Interviewer: How does a nanobody grip a surface made mostly of loops, where acidic side chains that favor water lie among greasy ones that favor burial? That is the problem posed by this 2Fe-2S iron-sulfur cluster binding domain-containing protein from Mycobacterium sp.

The target sequence is: MTLDSGTRCAVSDSADTVAGGTVTITLDGKTVSVPLNAKETLLESARRGGLVPPYSCEAGNCGTCIATVKEGKVTMRLNKVLSDEEIEEGLVLTCQGMPETTVVVDYDD

The starting nanobody is: QVQLVETGGGLVQPGGSLRLSCTASGFTSRHAAMTWYRQAPGKQRELVAVINGRETFINYTDSVRGRFTISRDNTKNMVYLQMNSLKPEDTAVYYCNVNAYESWGQGTQVTVSS

Predicted complex (target, then binder):
Amino acid sequence: MTLDSGTRCAVSDSADTVAGGTVTITLDGKTVSVPLNAKETLLESARRGGLVPPYSCEAGNCGTCIATVKEGKVTMRLNKVLSDEEIEEGLVLTCQGMPETTVVVDYDD
Amino acid sequence: QVQLVETGGGLVQPGGSLRLSCTASGFTSRHAAMTWYRQAPGKQRELVAVINGRETFINYTDSVRGRFTISRDNTKNMVYLQMNSLKPEDTAVYYCNVNAYESWGQGTQVTVSS
Repeated sequence: MTLDSGTRCAVSDSADTVAGGTVTITLDGKTVSVPLNAKETLLESARRGGLVPPYSCEAGNCGTCIATVKEGKVTMRLNKVLSDEEIEEGLVLTCQGMPETTVVVDYDD
Repeated sequence: QVQLVETGGGLVQPGGSLRLSCTASGFTSRHAAMTWYRQAPGKQRELVAVINGRETFINYTDSVRGRFTISRDNTKNMVYLQMNSLKPEDTAVYYCNVNAYESWGQGTQVTVSS
């Protein structure tokens, strides 16, 4: 007797629904790519890729986790320090930024 | 490994100025944001200022904005904090850090007292 739960388990968490997406991150001249996990911030993705990204911020209000989005779409859960102009220029708080597509993020720019 | 050495603290009168320096070793000069923190007796360590590696983003906690200036010299692996118009509430041990590392230096004492 087998439990019938495979379809929900197999597909329902693809927030992941950016199927095959990646998060590519550059820090201190080193670039890593990891599979996109839409439940992770960019900071968490950088860490999963083996980087040691900057953070001190608990709530998106200090700016220590800042990086530049070079490609892709990111939504910040909270932002108390970046202006609309800075966001339009590509700046992101990686401790709050959630990737919605394949993204390229650069801490060195 | 990363070593952080803070200098430049001292005793000053209210309204005075100090320039803190931090020498960082064991990392590249293009590393992530560099920061200054401070901790007063009986208080939690608080962020004071941050500057990113390209020096295109700088931010300060509200209580020091307009009085303190963070800067860095990547050719010497140094970060600075120019503190003007010092007040008694700025009294604390000041620490620098590279946020990618969890070690702290010994800090440098700043005391603002008449």

Designer: Every structure and every effect on binding here comes from computation, not experiment. Numbering is sequential along each chain. The starting nanobody has no reliable predicted pose, and each variant is compared with the parent, the best design so far.

Interviewer: What comes of V to K at position 50 with R to H at position 54, both in CDR2?

Designer: The variant ranks lower. Neither it nor the parent docks convincingly, so no contacts explain the drop.

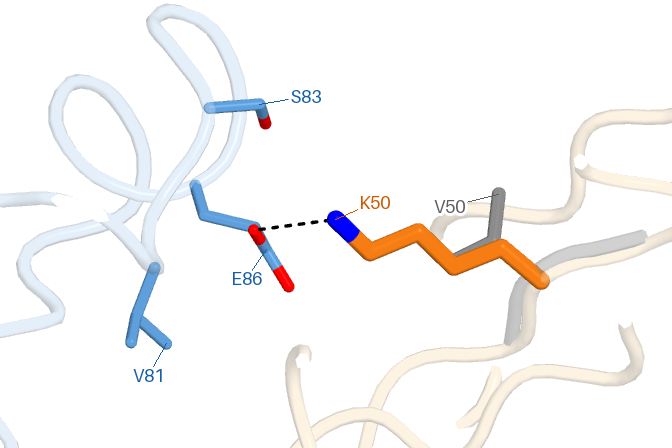
V to K at position 50 near target V81, S83 and E86, with the old binder overlaid on the new pose; close-ups show the old side chain gray, the new orange and target residues blue. Here and below, any dashes link polar atoms that lie close in one sampled model; the text counts only contacts that most of the models share.

Interviewer: And T to Y at position 28, in CDR1?

Designer: Predicted affinity decreases. A large aromatic ring replaces a small polar side chain, but the pose remains too uncertain to say why that hurts.

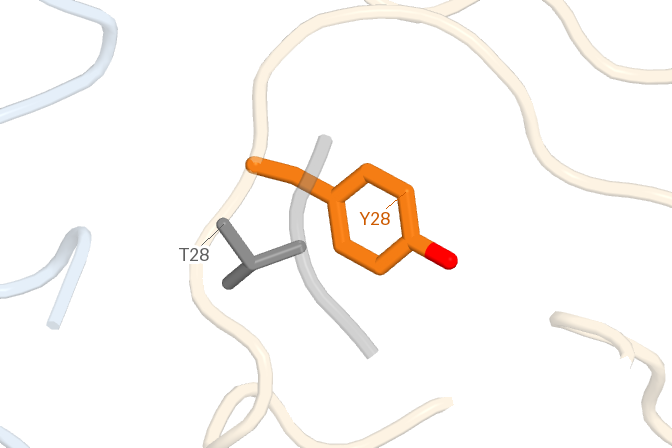
T to Y at position 28, overlaid on the new pose, with no target residue close enough to draw.

Interviewer: What about T to I at position 28 with N to L at position 59, in CDR2?

Designer: This pair ranks lower too. Two polar side chains become greasy without settling the pose, so the starting design remains the parent.

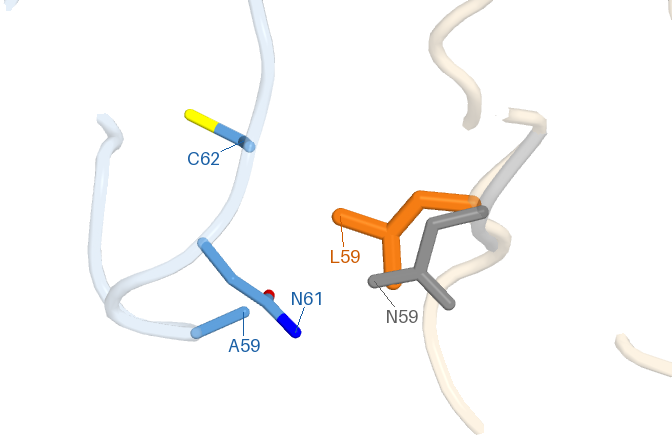
N to L at position 59, overlaid on the new pose, near target A59, N61 and C62.

Interviewer: How does A to I at position 32, in CDR1, fare?

Designer: It is predicted to stabilize the complex, and it becomes the parent. A credible pose appears, with the binder's I32 resting against target D28. The larger branched side chain plausibly fills space that alanine leaves empty.

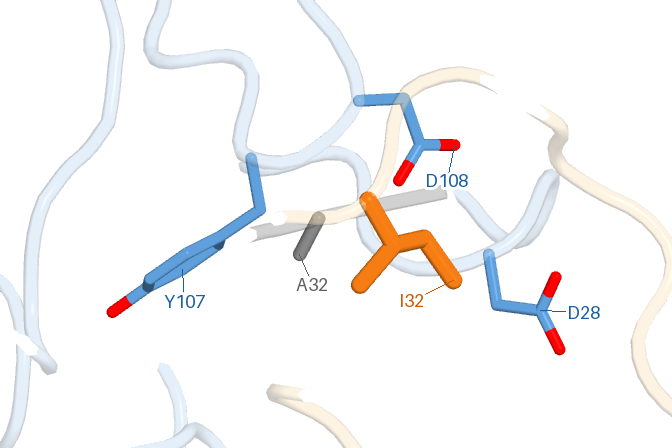
A to I at position 32, overlaid on the new pose, near target D28, Y107 and D108.

Interviewer: Take T to H at position 28 with Y to K at position 101, in CDR3.

Designer: Predicted affinity is about the same, and the parent stays. Histidine keeps the binder's backbone hydrogen bond to target D28, but replaces threonine's two other hydrogen bonds to that residue with packing. Lysine trades tyrosine's hydrogen bond to the same aspartate for a salt bridge. Gains and losses may cancel.

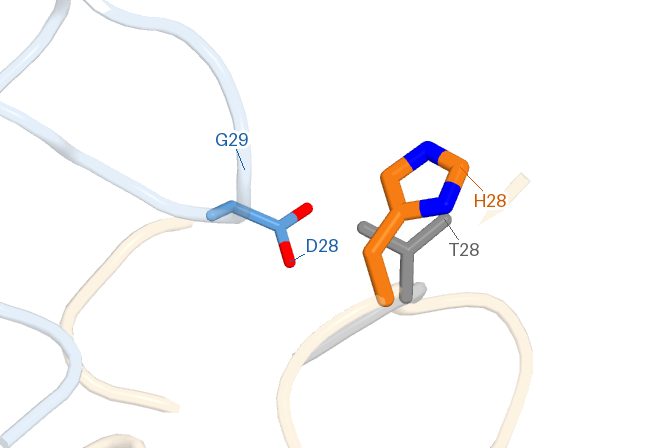
T to H at position 28, beside target D28 and G29.

Interviewer: What about S to L at position 29, in CDR1, with F to L at position 57, in CDR2?

Designer: Predicted affinity is far lower, with no dependable pose. In the parent, S29 touches target D28 and D108 and hydrogen-bonds to D28 through its backbone, while F57 lies against target G63, I66, V81 and L82. Leucine could crowd the first spot or underfill the second.

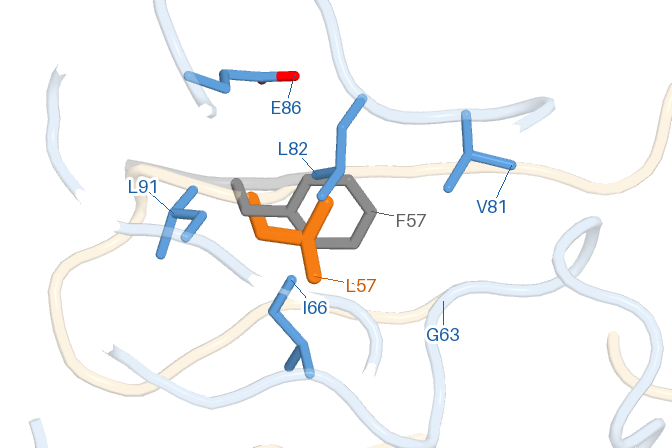
F to L at position 57, overlaid on the parent's pose, near target G63, I66, V81 and L82.

Interviewer: And I to N at position 32?

Designer: That is predicted to destabilize the complex greatly. The packing against target D28 gives way to an uncertain pose. Asparagine is close to isoleucine in size, which suggests that nonpolar character or shape matters here, even beside an acid.

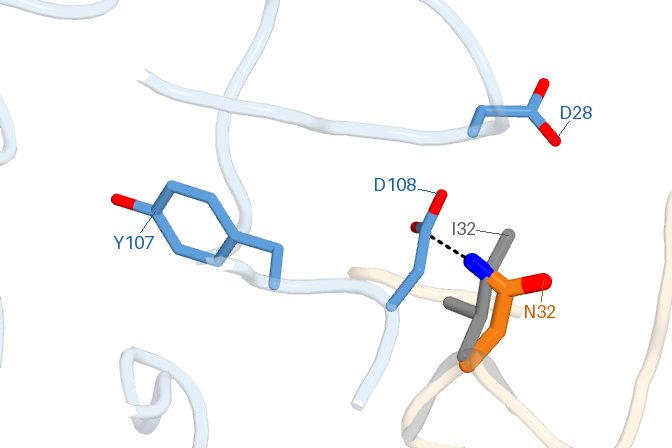
I to N at position 32, near target D28, Y107 and D108.

Interviewer: How about I to V at position 32 with Y to A at position 101?

Designer: The variant ranks lower. Both binder positions lose their hold on target D28, including tyrosine's hydrogen bond. Elsewhere, the binder's T28 and N99 lose hydrogen bonds to the target backbone, and its L47 leaves target T64. Shortening both side chains seems to loosen the wider interface.

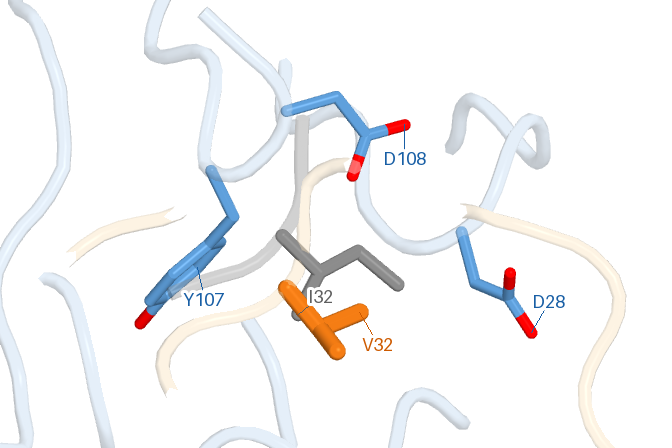
I to V at position 32, near target D28, Y107 and D108.

Interviewer: What happens with V to P at position 50 and Y to K at position 101?

Designer: Predicted affinity decreases, and the pose becomes doubtful. The parent's V50 touches target G63 and T64, and its Y101 bonds to target D28. Lysine at 101 is tolerated in the earlier pair, so suspicion falls on proline, which constrains the backbone, though its effect is not isolated.

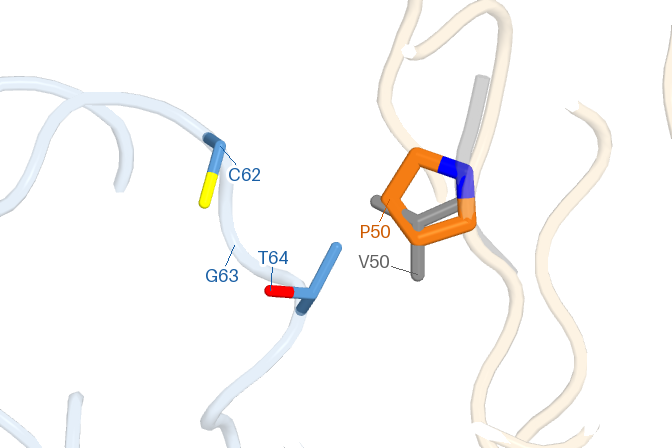
V to P at position 50, near target C62, G63 and T64.

Interviewer: And R to L at position 54?

Designer: It ranks far lower, without a trustworthy pose. The parent's R54 packs against target D109 and forms a salt bridge with it. Leucine cannot pair with a carboxylate, so the lost charge is the likely cause.

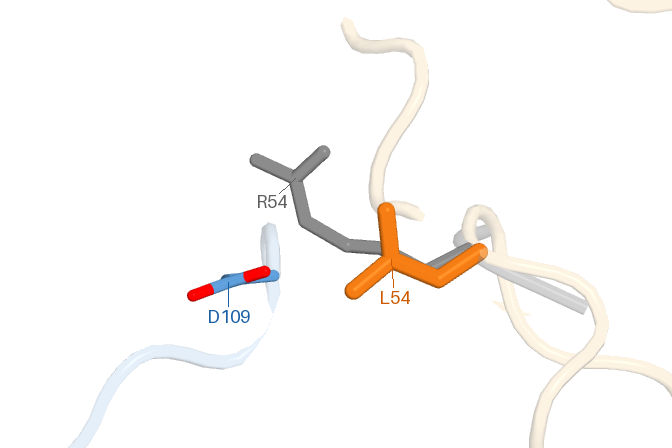
R to L at position 54, overlaid on the parent's pose, beside target D109.

Interviewer: Suppose R to L at position 54 comes with A to Y at position 100, in CDR3?

Designer: Again, predicted affinity is far lower. The parent's A100 touches target L27, but neither that contact nor the salt bridge can be traced in this unsettled model. Losing arginine is very costly alone, so we learn only that tyrosine does not rescue it.

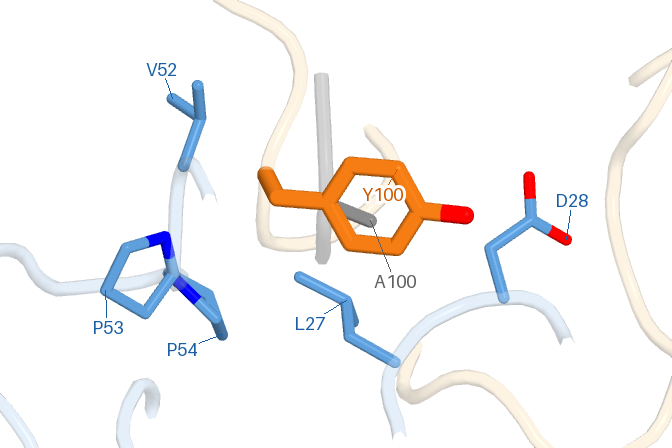
A to Y at position 100, overlaid on the parent's pose, near target L27, D28 and P54.

Interviewer: What does N to I at position 99, in CDR3, do?

Designer: The ranking is essentially unchanged, and the parent stays. Isoleucine keeps asparagine's packing against target P54 and T64 but drops the hydrogen bond to the T64 backbone. That bond may be worth little, or extra nonpolar surface may compensate.

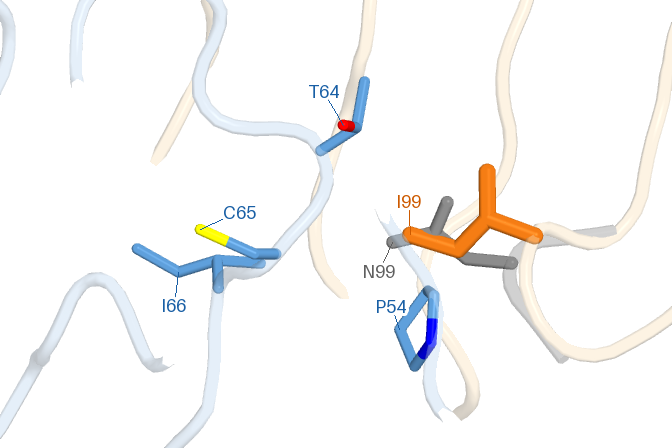
N to I at position 99, near target P54 and T64.

Interviewer: And T to K at position 28?

Designer: Predicted affinity holds level, so threonine stays. Of the three hydrogen bonds to target D28, only the one from the binder's backbone remains, and no salt bridge forms. As with histidine, threonine's hydroxyl appears dispensable.

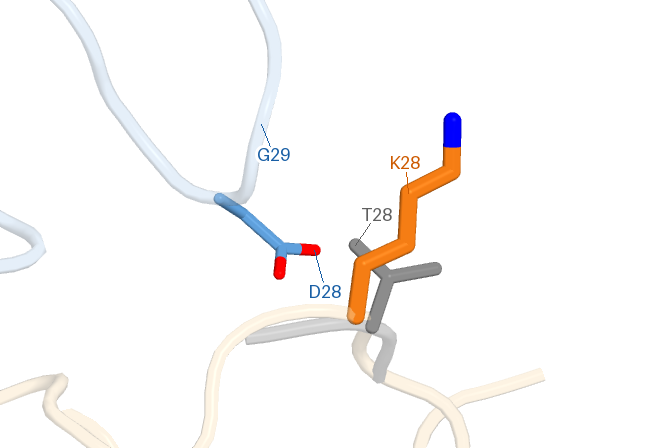
T to K at position 28, beside target D28 and G29.

Interviewer: How about T to R at position 28 with F to I at position 57?

Designer: The pair is predicted to destabilize the complex severely, leaving no clear pose. Since position 28 accepts lysine, the likelier cause is losing the binder's F57 ring from the hydrophobic patch of target I66, V81 and L82. That remains an inference, because both positions change.

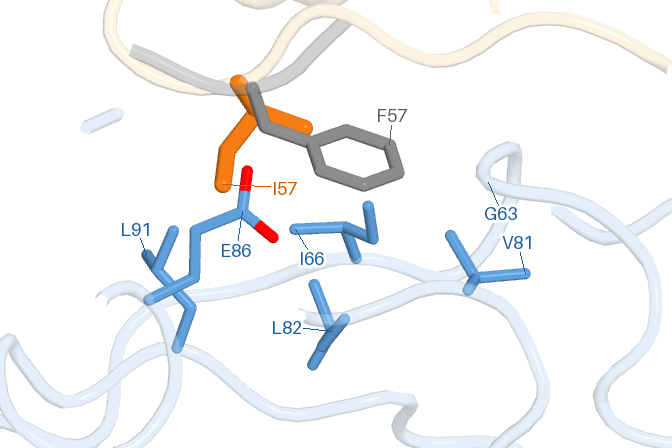
F to I at position 57, near target G63, I66, V81 and L82.

Interviewer: What about N to L at position 59 by itself?

Designer: It ranks far lower, and the docking turns unreliable. The parent's N59 touches target V81 and hydrogen-bonds to the backbone of target C62. Leucine has similar bulk but no amide, which points to a need for that polar group.

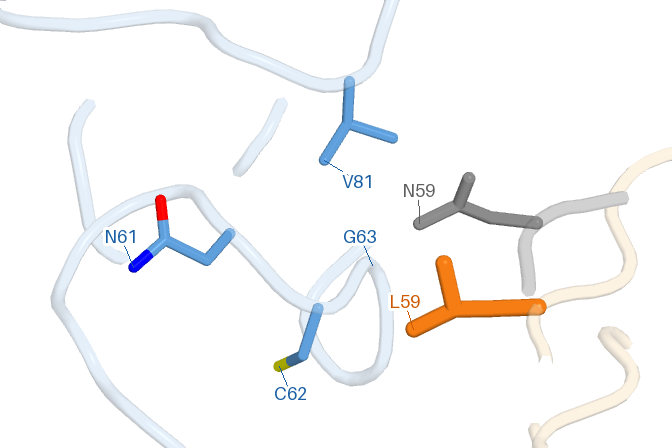
N to L at position 59, near target C62, G63 and V81.

Interviewer: And T to D at position 28 with N to Y at position 99?

Designer: Predicted affinity decreases sharply, with no firm pose. The new aspartate could repel target D28, to which threonine hydrogen-bonds. Tyrosine could be too large for asparagine's place against target P54 and T64. Either or both may be responsible.

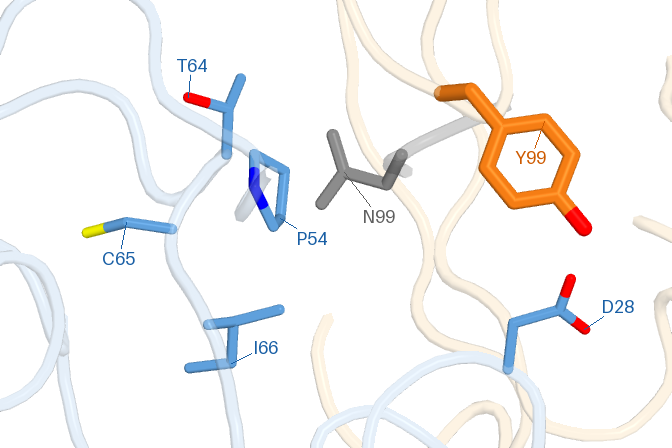
N to Y at position 99, overlaid on the parent's pose, near target P54 and T64.

Interviewer: What follows from H to Y at position 31 with I to K at position 32, both in CDR1?

Designer: The variant ranks far lower and has no convincing pose. The parent's H31 only grazes target Y107, D108 and D109, while its I32 packs against target D28. The result fits a preference for nonpolar bulk at 32 despite the nearby acid, though tyrosine may contribute.

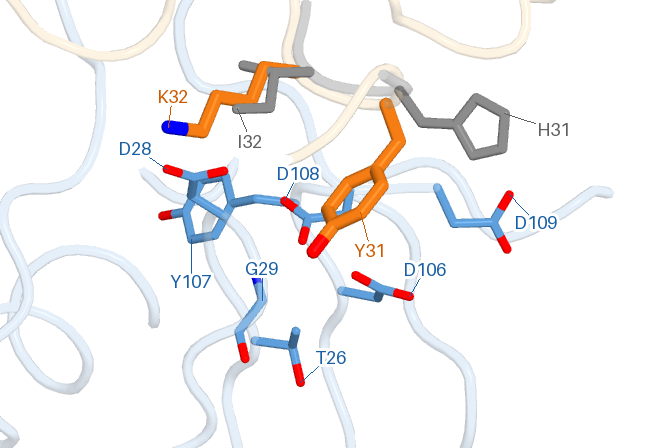
I to K at position 32 and H to Y at position 31, overlaid on the parent's pose, near target D28, Y107, D108 and D109.

Interviewer: And V to N at position 98 with A to I at position 100, both in CDR3?

Designer: Predicted affinity increases greatly, and this becomes the parent. Where alanine touches only target L27, isoleucine reaches L27, D28 and P54. Asparagine brushes target P54, whereas valine has no steady contact. The binder's T35 now meets target T64 as its L47 leaves, and its T28 swaps two hydrogen bonds for packing on target D28. Better filling at position 100 is a plausible reason, but neither substitution is tested alone.

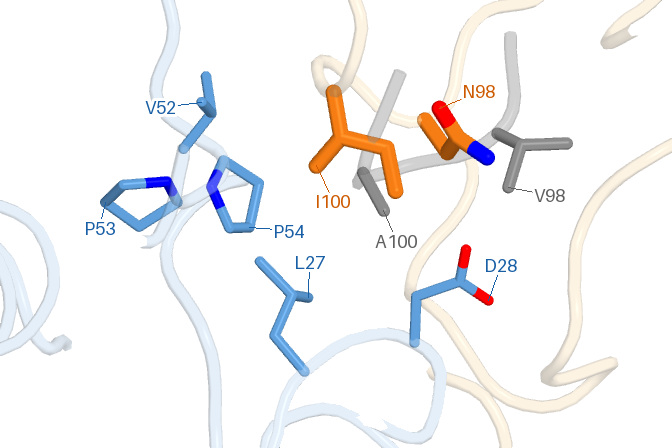
A to I at position 100 and V to N at position 98, near target L27, D28 and P54.

Interviewer: Which design comes out best overall?

Designer: That last one, which carries I32, N98 and I100. It ranks far above the start, and its interface is predicted with confidence.

Its sequence is: QVQLVETGGGLVQPGGSLRLSCTASGFTSRHIAMTWYRQAPGKQRELVAVINGRETFINYTDSVRGRFTISRDNTKNMVYLQMNSLKPEDTAVYYCNNNIYESWGQGTQVTVSS

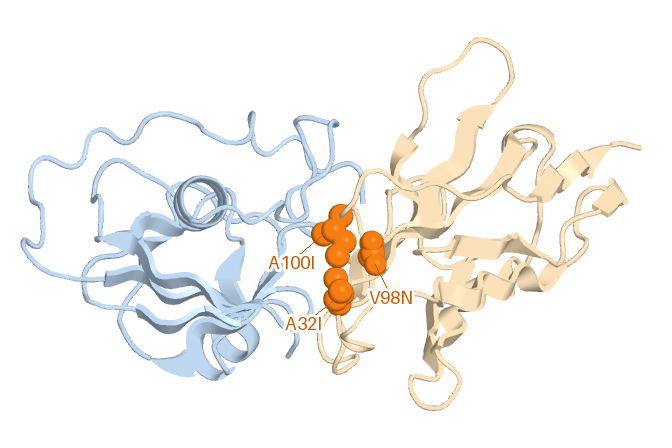
The final complex, with the target pale blue, the binder pale orange and side chains that differ from the start as orange spheres.

Interviewer: So what does this target want from a binder?

Designer: The predictions favor surrounding target D28 with packing and hydrogen bonds: isoleucine at binder position 32, backbone bonds from positions 28 and 29, and a polar partner such as tyrosine at 101. They favor isoleucine at 100 against target L27 and P54, at least alongside asparagine at 98.

In CDR2, they favor arginine at 54 for target D109, asparagine at 59, and probably phenylalanine at 57 over target I66, V81 and L82. Binder positions 28 and 99 tolerate some variety. The changes to avoid are leucine at 54 or 59, a small or polar side chain at 32 and, less certainly, proline at 50 or an aliphatic replacement for the ring at 57.